Fitting a nanobody to a DUF4214 domain-containing protein

A surface that mixes oily side chains with polar and acidic ones poses two problems at once: a binder must cover the hydrocarbon closely, and it must offer partners to polar groups that it takes out of water. The largely helical site considered here, on a DUF4214 domain-containing protein from Paenibacillus flagellatus, is such a surface. Every structure and binding outcome below is a computational prediction, not a measurement.

Target sequence: MGMRIYETLQGLMRLEGEEFVAEAYRQLLDREADPVGMEHHLNLLCGGATKANIIIGLMLGAEAAVYYSQR

Starting nanobody: QVQLVESGGGLVQAGDSLTLSCAASGRTSRIKAFGWFRQHPGKEREFVASISLIFGITYYADSVKGRFTISRDDVKNMVYLQMNSLKPEDTAVYYCAAHRSVVGVRYPESYNYWGQGTQVTVSS

The two are predicted to dock like this:
């Protein structure tokens, strides 16, 4: 549990730019980033968002998408 | 493929404790969360507890918070549900489920793999 979680998060946080965003999608959501999502998050990084901000925003957006897909 | 097998269910008295176990096997590398759900007679499955593997975050249904604890043994590929202070209202079939994402963990429709279920019966 702790060692594997730490290693996954550590590995993700060492990545930069597009590699970071791509790997965040894979590790958190088990899918590839779509082109719109990739560009959006890269723009946020260029605008000064931290990697932590990206992760939190990605999870919140994905949680909302799951919520609205429920019927 | 991921296989989940629950064990540890049974008949107990109100106030007793019980530990459910879930053995996970197969290709578990893409599993990001595990959840426990339960189904009361004549009702739909409801969320009980979940554990996120990346962040170690746990969630609990309000009805079990403070009484139930979800945990995981990474070495053994086991997920546990410790159930304390059991009430007749906890009587249900309990299911272990595996999820490929860290979000949507409270929605049974999001889970990809399910165990067969184990019966827990709590008598007064």

Numbering runs sequentially along each chain, without an antibody scheme. In the starting model, the nanobody's CDR1 loop lies by target Q27 and D30, CDR2 meets target M1, Q27, L28 and M59, and CDR3 stretches from target L28 across to Q70. All mutations are in the binder. Each mutant is built on and compared with the reference, the best design so far, initially the starting nanobody.

What does Y107R, in CDR3, do to the design?

Result: Predicted affinity falls sharply. Binder Y107 rests against target V66 and Q70, whereas the arginine mutant cannot be placed reliably on the target. A flexible, charged side chain is probably a poor substitute for an aromatic ring beside valine.

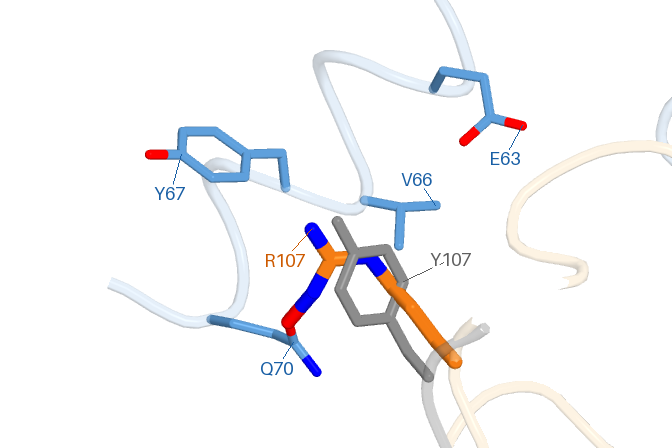
Y107R near target E63, V66, Y67 and Q70, with the old side chain gray, the new one orange and target residues blue. Only one of the repeated predictions is pictured each time, with dashes for its possible hydrogen bonds; the description keeps to bonds found in a majority of the models.

How does R106S, one position earlier in CDR3, fare?

Result: There is a large fall in predicted affinity. Binder R106 only grazes target E63, yet the serine mutant has no dependable binding geometry. Losing a positive charge near glutamate might matter in this background, but so faint a contact does not explain the size of the loss.

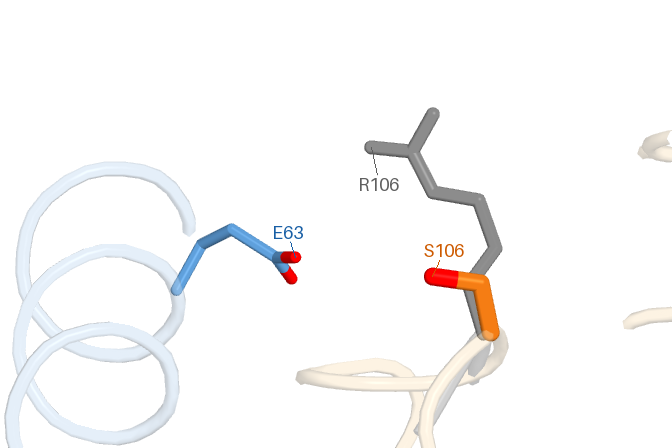
R106S beside target E63, with the mutant laid onto the reference's pose.

What follows from I31T in CDR1?

Result: Predicted affinity holds about level, and the reference stays. Neither isoleucine nor threonine keeps a contact with the target. The salt bridge between binder R100 and target D30 disappears, at no evident net cost.

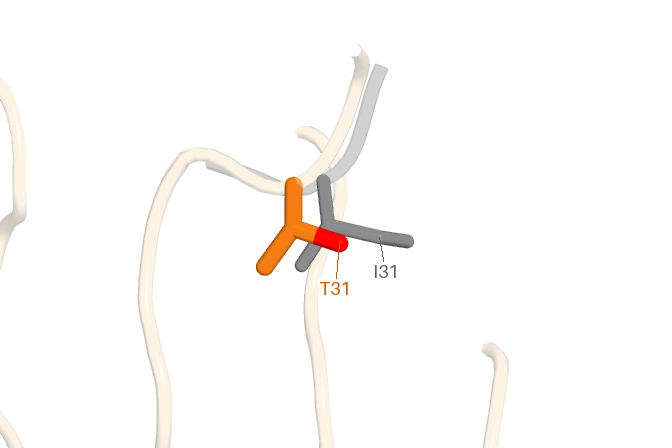
I31T, with no target residue close enough to be drawn.

What happens when CDR2 takes S52M/I54S/G56E?

Result: Predicted affinity falls steeply. In the reference, binder I54 lies against target Q27 and L28, while binder S52 and G56 just brush target I5. The mutant finds no convincing fit. Serine may remove useful hydrophobic cover, or the larger methionine and glutamate may crowd the loop, but these effects cannot be separated.

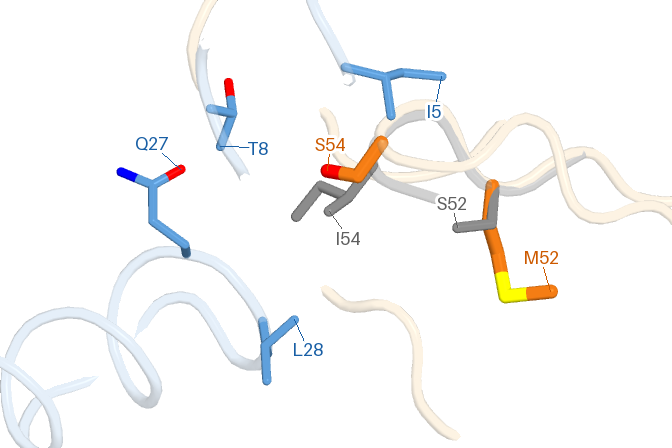
S52M/I54S near target I5, T8, Q27 and L28, with the mutant laid onto the reference's pose.

How does the design respond to V102S in CDR3?

Result: Predicted affinity is essentially unchanged, so valine stays. Binder V102 makes a backbone-to-backbone hydrogen bond with target L28 and sits against target L28 and M59. Serine keeps the bond and the L28 contact, gives up M59, and adds a hydrogen bond to the backbone of target L28. Elsewhere, binder K32 loses its salt bridge to target D30. The new bond may offset these losses.

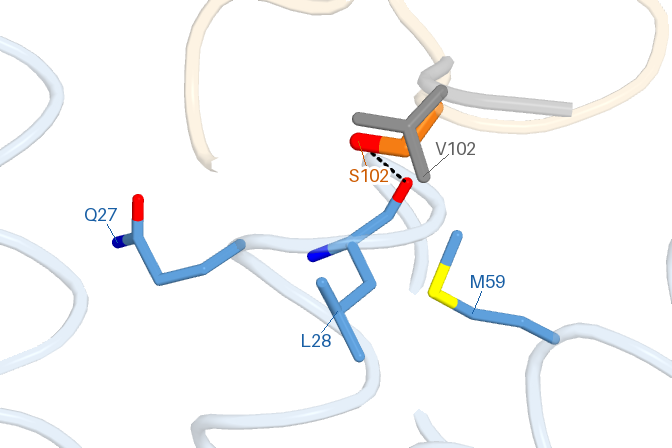
V102S with target Q27, L28 and M59.

What is the effect of R100K/V102L/Y107L, all in CDR3?

Result: Predicted affinity falls far below that of the reference. Originally, binder R100 forms a salt bridge with target D30, binder V102 meets target L28 and M59, and binder Y107 covers target V66 and Q70. The mutant yields no trustworthy complex. Charge and hydrophobic character are broadly preserved, which suggests that shape matters, though no single mutation can be blamed.

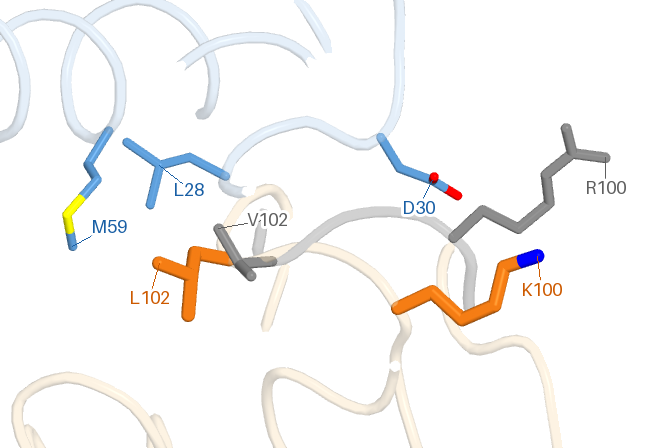
R100K/V102L with target L28, D30 and M59.

What does V103F, in the same loop, bring?

Result: It brings a steep fall in predicted affinity. Binder V103 nestles among target L29, M59, A62 and E63, and with phenylalanine the nanobody's placement becomes uncertain. The likely reason is that a hollow suited to valine has no room for a benzyl group.

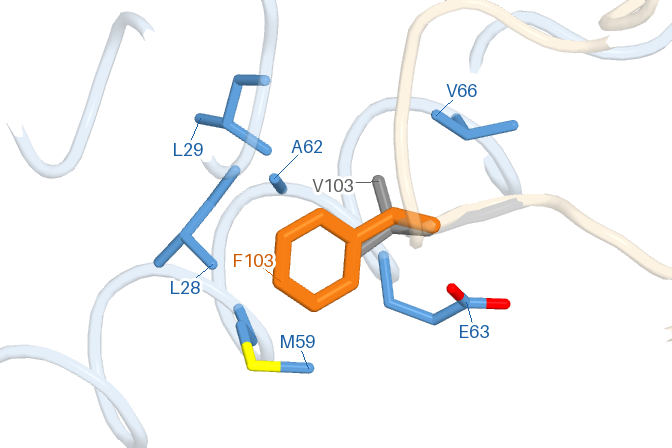
V103F among target L28, L29, M59, A62, E63 and V66, with the mutant laid onto the reference's pose.

How does F34M, in CDR1, compare with the reference?

Result: Predicted affinity rises, and this mutant becomes the reference. Binder F34 has no lasting contact with the target, but methionine settles against target M1, perhaps because its flexible chain makes room where a rigid ring cannot. Neighboring contacts shift too. Binder K32 trades its salt bridge with target D30 for a hydrogen bond to the backbone of target Q27, and binder I54 exchanges contact with target Q27 for the more hydrophobic I5.

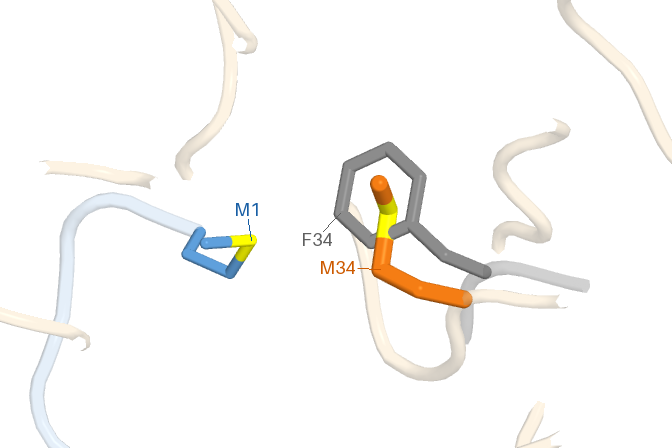
F34M beside target M1.

With F34M carried forward, what does I31T/K32R/S110A do across CDR1 and CDR3?

Result: Predicted affinity falls heavily. In the reference, binder K32 leans on target Q27 and bonds to its backbone, while binder I31 and S110 only skim target M1 and V66, respectively. No reliable arrangement emerges for the mutant, so the contacts do not reveal which mutation, or combination, is responsible.

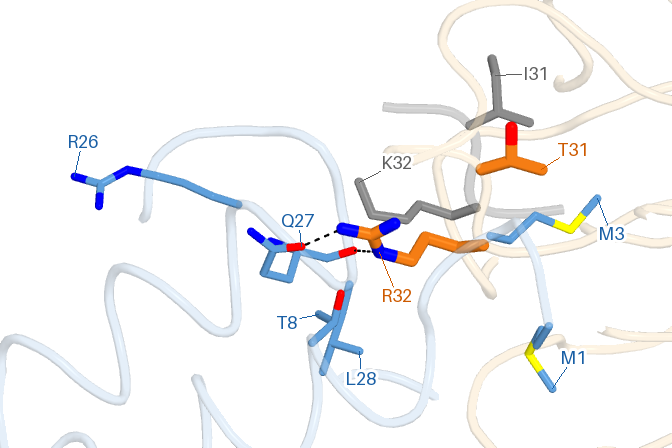
I31T/K32R with target M1, M3, T8, R26, Q27 and L28.

What about K32T on its own?

Result: The fall in predicted affinity is large. Binder K32 reaches target Q27 and its backbone, but the threonine mutant has no well-defined position on the target. A short, branched side chain probably cannot span the distance that lysine covers.

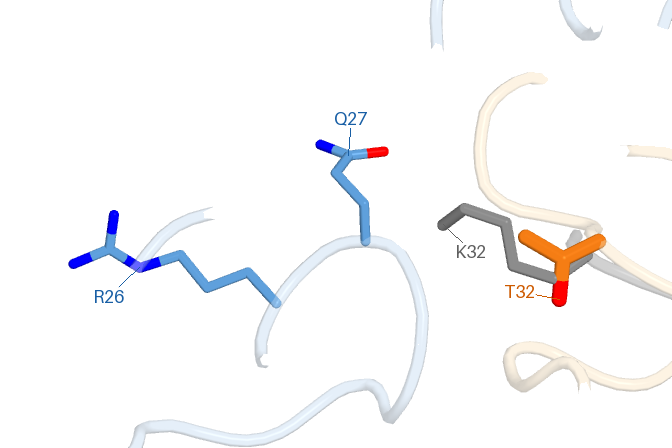
K32T near target R26 and Q27.

How does T28W/L53M/Y107M, with a mutation in each CDR, turn out?

Result: Predicted affinity falls markedly. In the reference, binder T28 hydrogen-bonds to the backbone of target M1, binder L53 presses against that same residue, and binder Y107 meets target V66 and Q70. The mutant's fit is unresolved. Tryptophan replaces a small hydroxyl-bearing side chain and methionine removes the tyrosine ring, both plausible costs, but neither is isolated here.

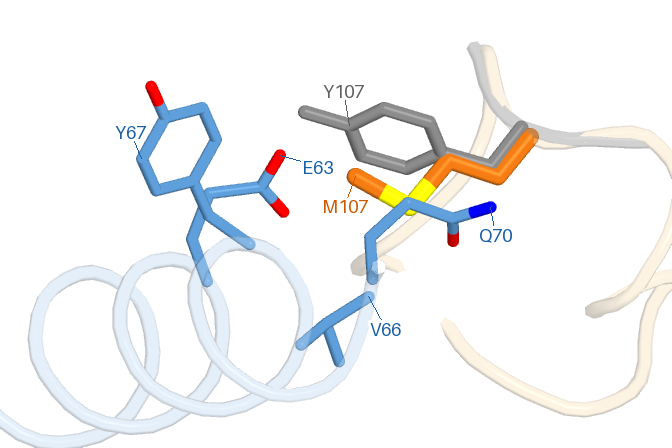
Y107M, from this combined mutant, with target E63, V66, Y67 and Q70.

What does I31T alone do in the F34M background?

Result: Predicted affinity hardly moves, and the mutation is not kept. Threonine makes fuller contact with target M1 than the glancing one made by binder I31. An added contact thus need not improve a design.

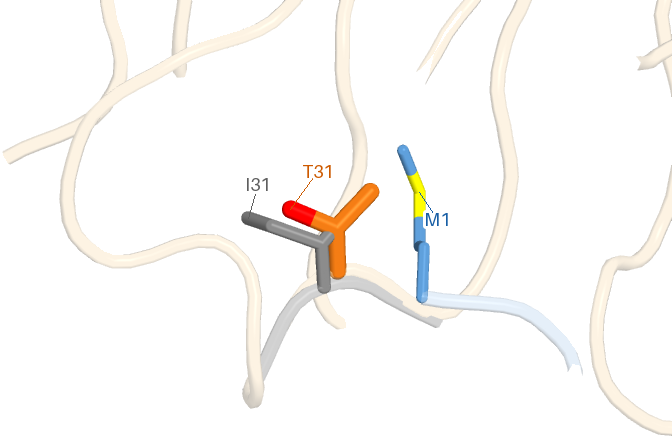
I31T beside target M1.

What comes of L53F in CDR2?

Result: Predicted affinity remains about the same, leaving the reference in place. Binder L53 lies against target M1, whereas phenylalanine merely brushes target I5. Next door, binder I54 switches from target I5 back to Q27. This part of the interface seems to tolerate either arrangement.

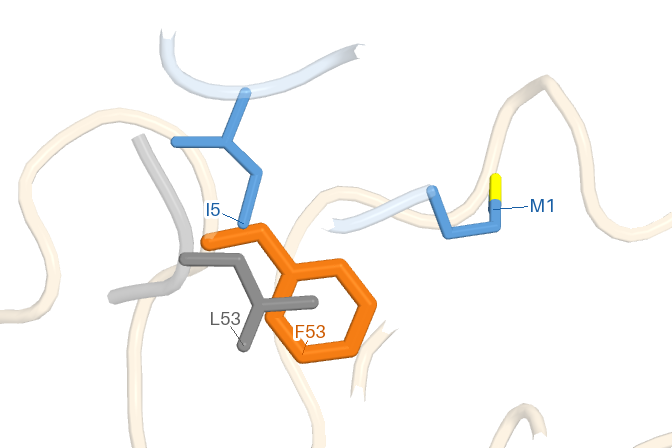
L53F with target M1 and I5.

How does T28D/G104R/Y107N, in CDR1 and CDR3, perform?

Result: Predicted affinity falls a long way. The reference has hydrogen bonds from binder T28 to the backbone of target M1 and from the backbone of binder G104 to target E63, along with binder Y107 against target V66 and Q70. The mutant gives no credible bound structure. Arginine could in principle pair with glutamate, but it may not fit where glycine does, and asparagine offers little of tyrosine's surface. The share of each mutation is unknown.

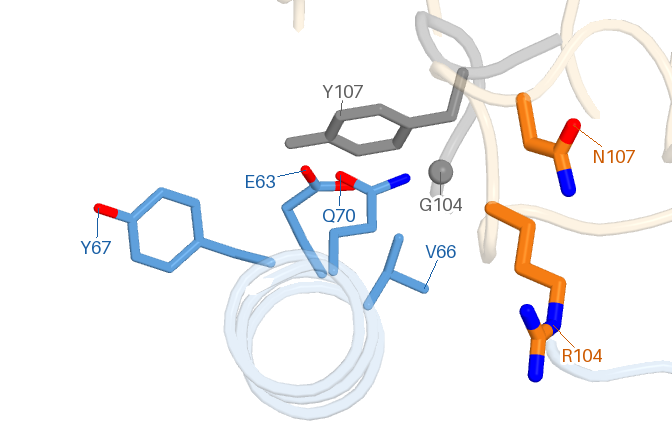
G104R/Y107N with target E63, V66, Y67 and Q70.

What happens with K32R/G56D/R106S, spread over all three CDRs?

Result: Predicted affinity rises, and all three mutations enter the reference. Binder R32 retains lysine's hydrogen bond to the backbone of target Q27 and replaces simple packing with a bond to that residue's side chain, as arginine's several donor groups allow. Binder positions 56 and 106 have no persistent target contact before or after.

The extra bond is a plausible contributor, but it is not isolated. K32R appears earlier in a mutant that fares badly, and R106S alone greatly lowers the starting design's predicted affinity, so their effects apparently depend on the surrounding sequence.

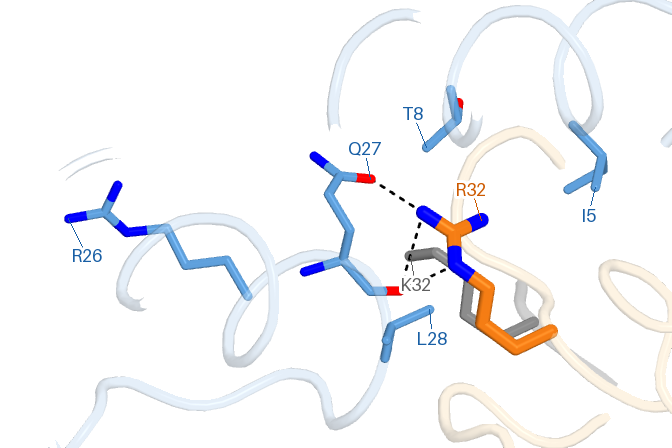
K32R with target I5, T8, R26, Q27 and L28.

On this reference, what does S52I do in CDR2?

Result: The mutant shows a rise in predicted affinity and becomes the reference. Neither serine nor isoleucine stays in touch with the target, so contacts do not explain the gain. An effect on the shape of the loop is only a possibility.

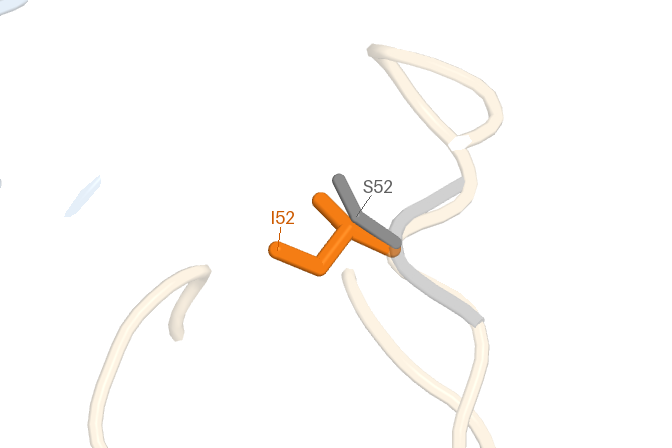
S52I, with no target residue near enough to be shown.

How does the design take T28S in CDR1?

Result: Predicted affinity falls, and threonine is retained. In this background, either side chain only grazes target M1. Binder R32 gains a hydrogen bond to the backbone of target R26 and a salt bridge with target D30, while binder framework residue N77 loses contact with target M1. The lost packing may outweigh the new polar contacts, which must compete with water.

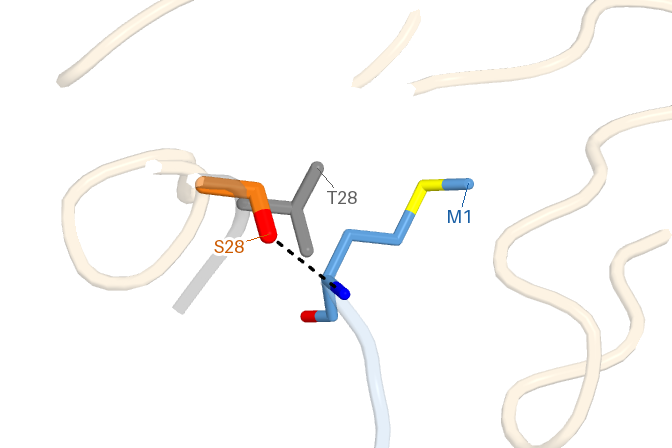
T28S beside target M1.

What does Y107M do as a single mutation in CDR3?

Result: Here predicted affinity falls, so tyrosine stays. Methionine preserves the contact with target V66 but loses the one with target Q70. Hydrophobic character alone appears insufficient, and the broad ring probably helps by spanning both residues.

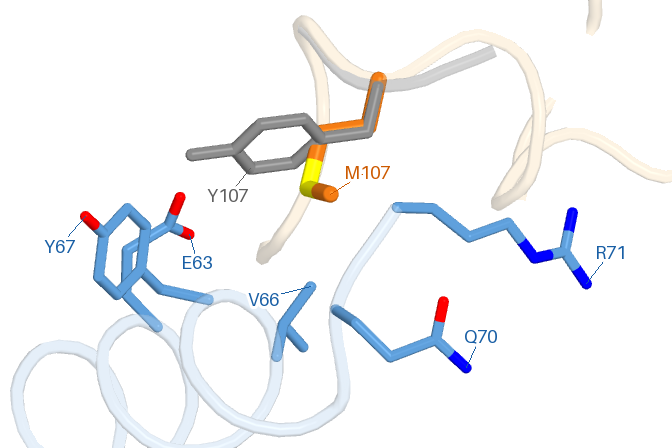
Y107M with target E63, V66, Y67, Q70 and R71.

The best design overall is K32R/F34M/S52I/G56D/R106S, with a confidently modelled interface and a predicted affinity far above that of the starting nanobody.

Final sequence: QVQLVESGGGLVQAGDSLTLSCAASGRTSRIRAMGWFRQHPGKEREFVASIILIFDITYYADSVKGRFTISRDDVKNMVYLQMNSLKPEDTAVYYCAAHRSVVGVSYPESYNYWGQGTQVTVSS

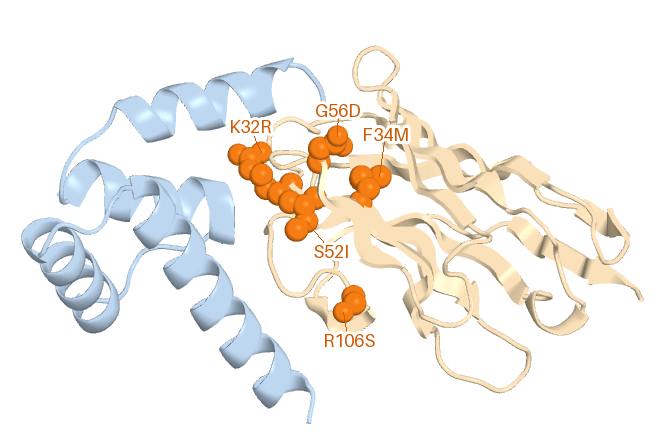
The whole final complex, with the target pale blue, the binder pale orange and the side chains that differ from the start as orange spheres.

The predictions favor a binder that fits closely over the target's hydrophobic helix surfaces. In CDR3, that means a compact valine at 103 among target L29, M59, A62 and E63, and tyrosine at 107 across target V66 and Q70. Binder S101 and V102 hydrogen-bond to the backbone of target L28, and serine serves about as well at 102. The backbone of binder G104 bonds to target E63, and binder R100 pairs with target D30, although that salt bridge can lapse without evident cost. In CDR2, hydrophobic I54 and F55 together cover target I5, L9, L28 and M59, though neither is tested alone.

In CDR1, the models favor a long hydrogen-bond donor at 32, lysine or arginine, to reach target Q27, which binder R30 also engages. They prefer threonine to serine at 28, and methionine to phenylalanine at 34, where it joins binder A24, L53, N77 and V79 around target M1. Isoleucine is favored at binder position 52 for reasons the contacts leave open.

The predictions argue against a bulky ring at binder position 103, a short side chain such as threonine at 32, and replacing the tyrosine at 107. They also caution against treating positions with little target contact, such as 52 and 106, as free to change: each mutation needs to be judged in the sequence that will carry it.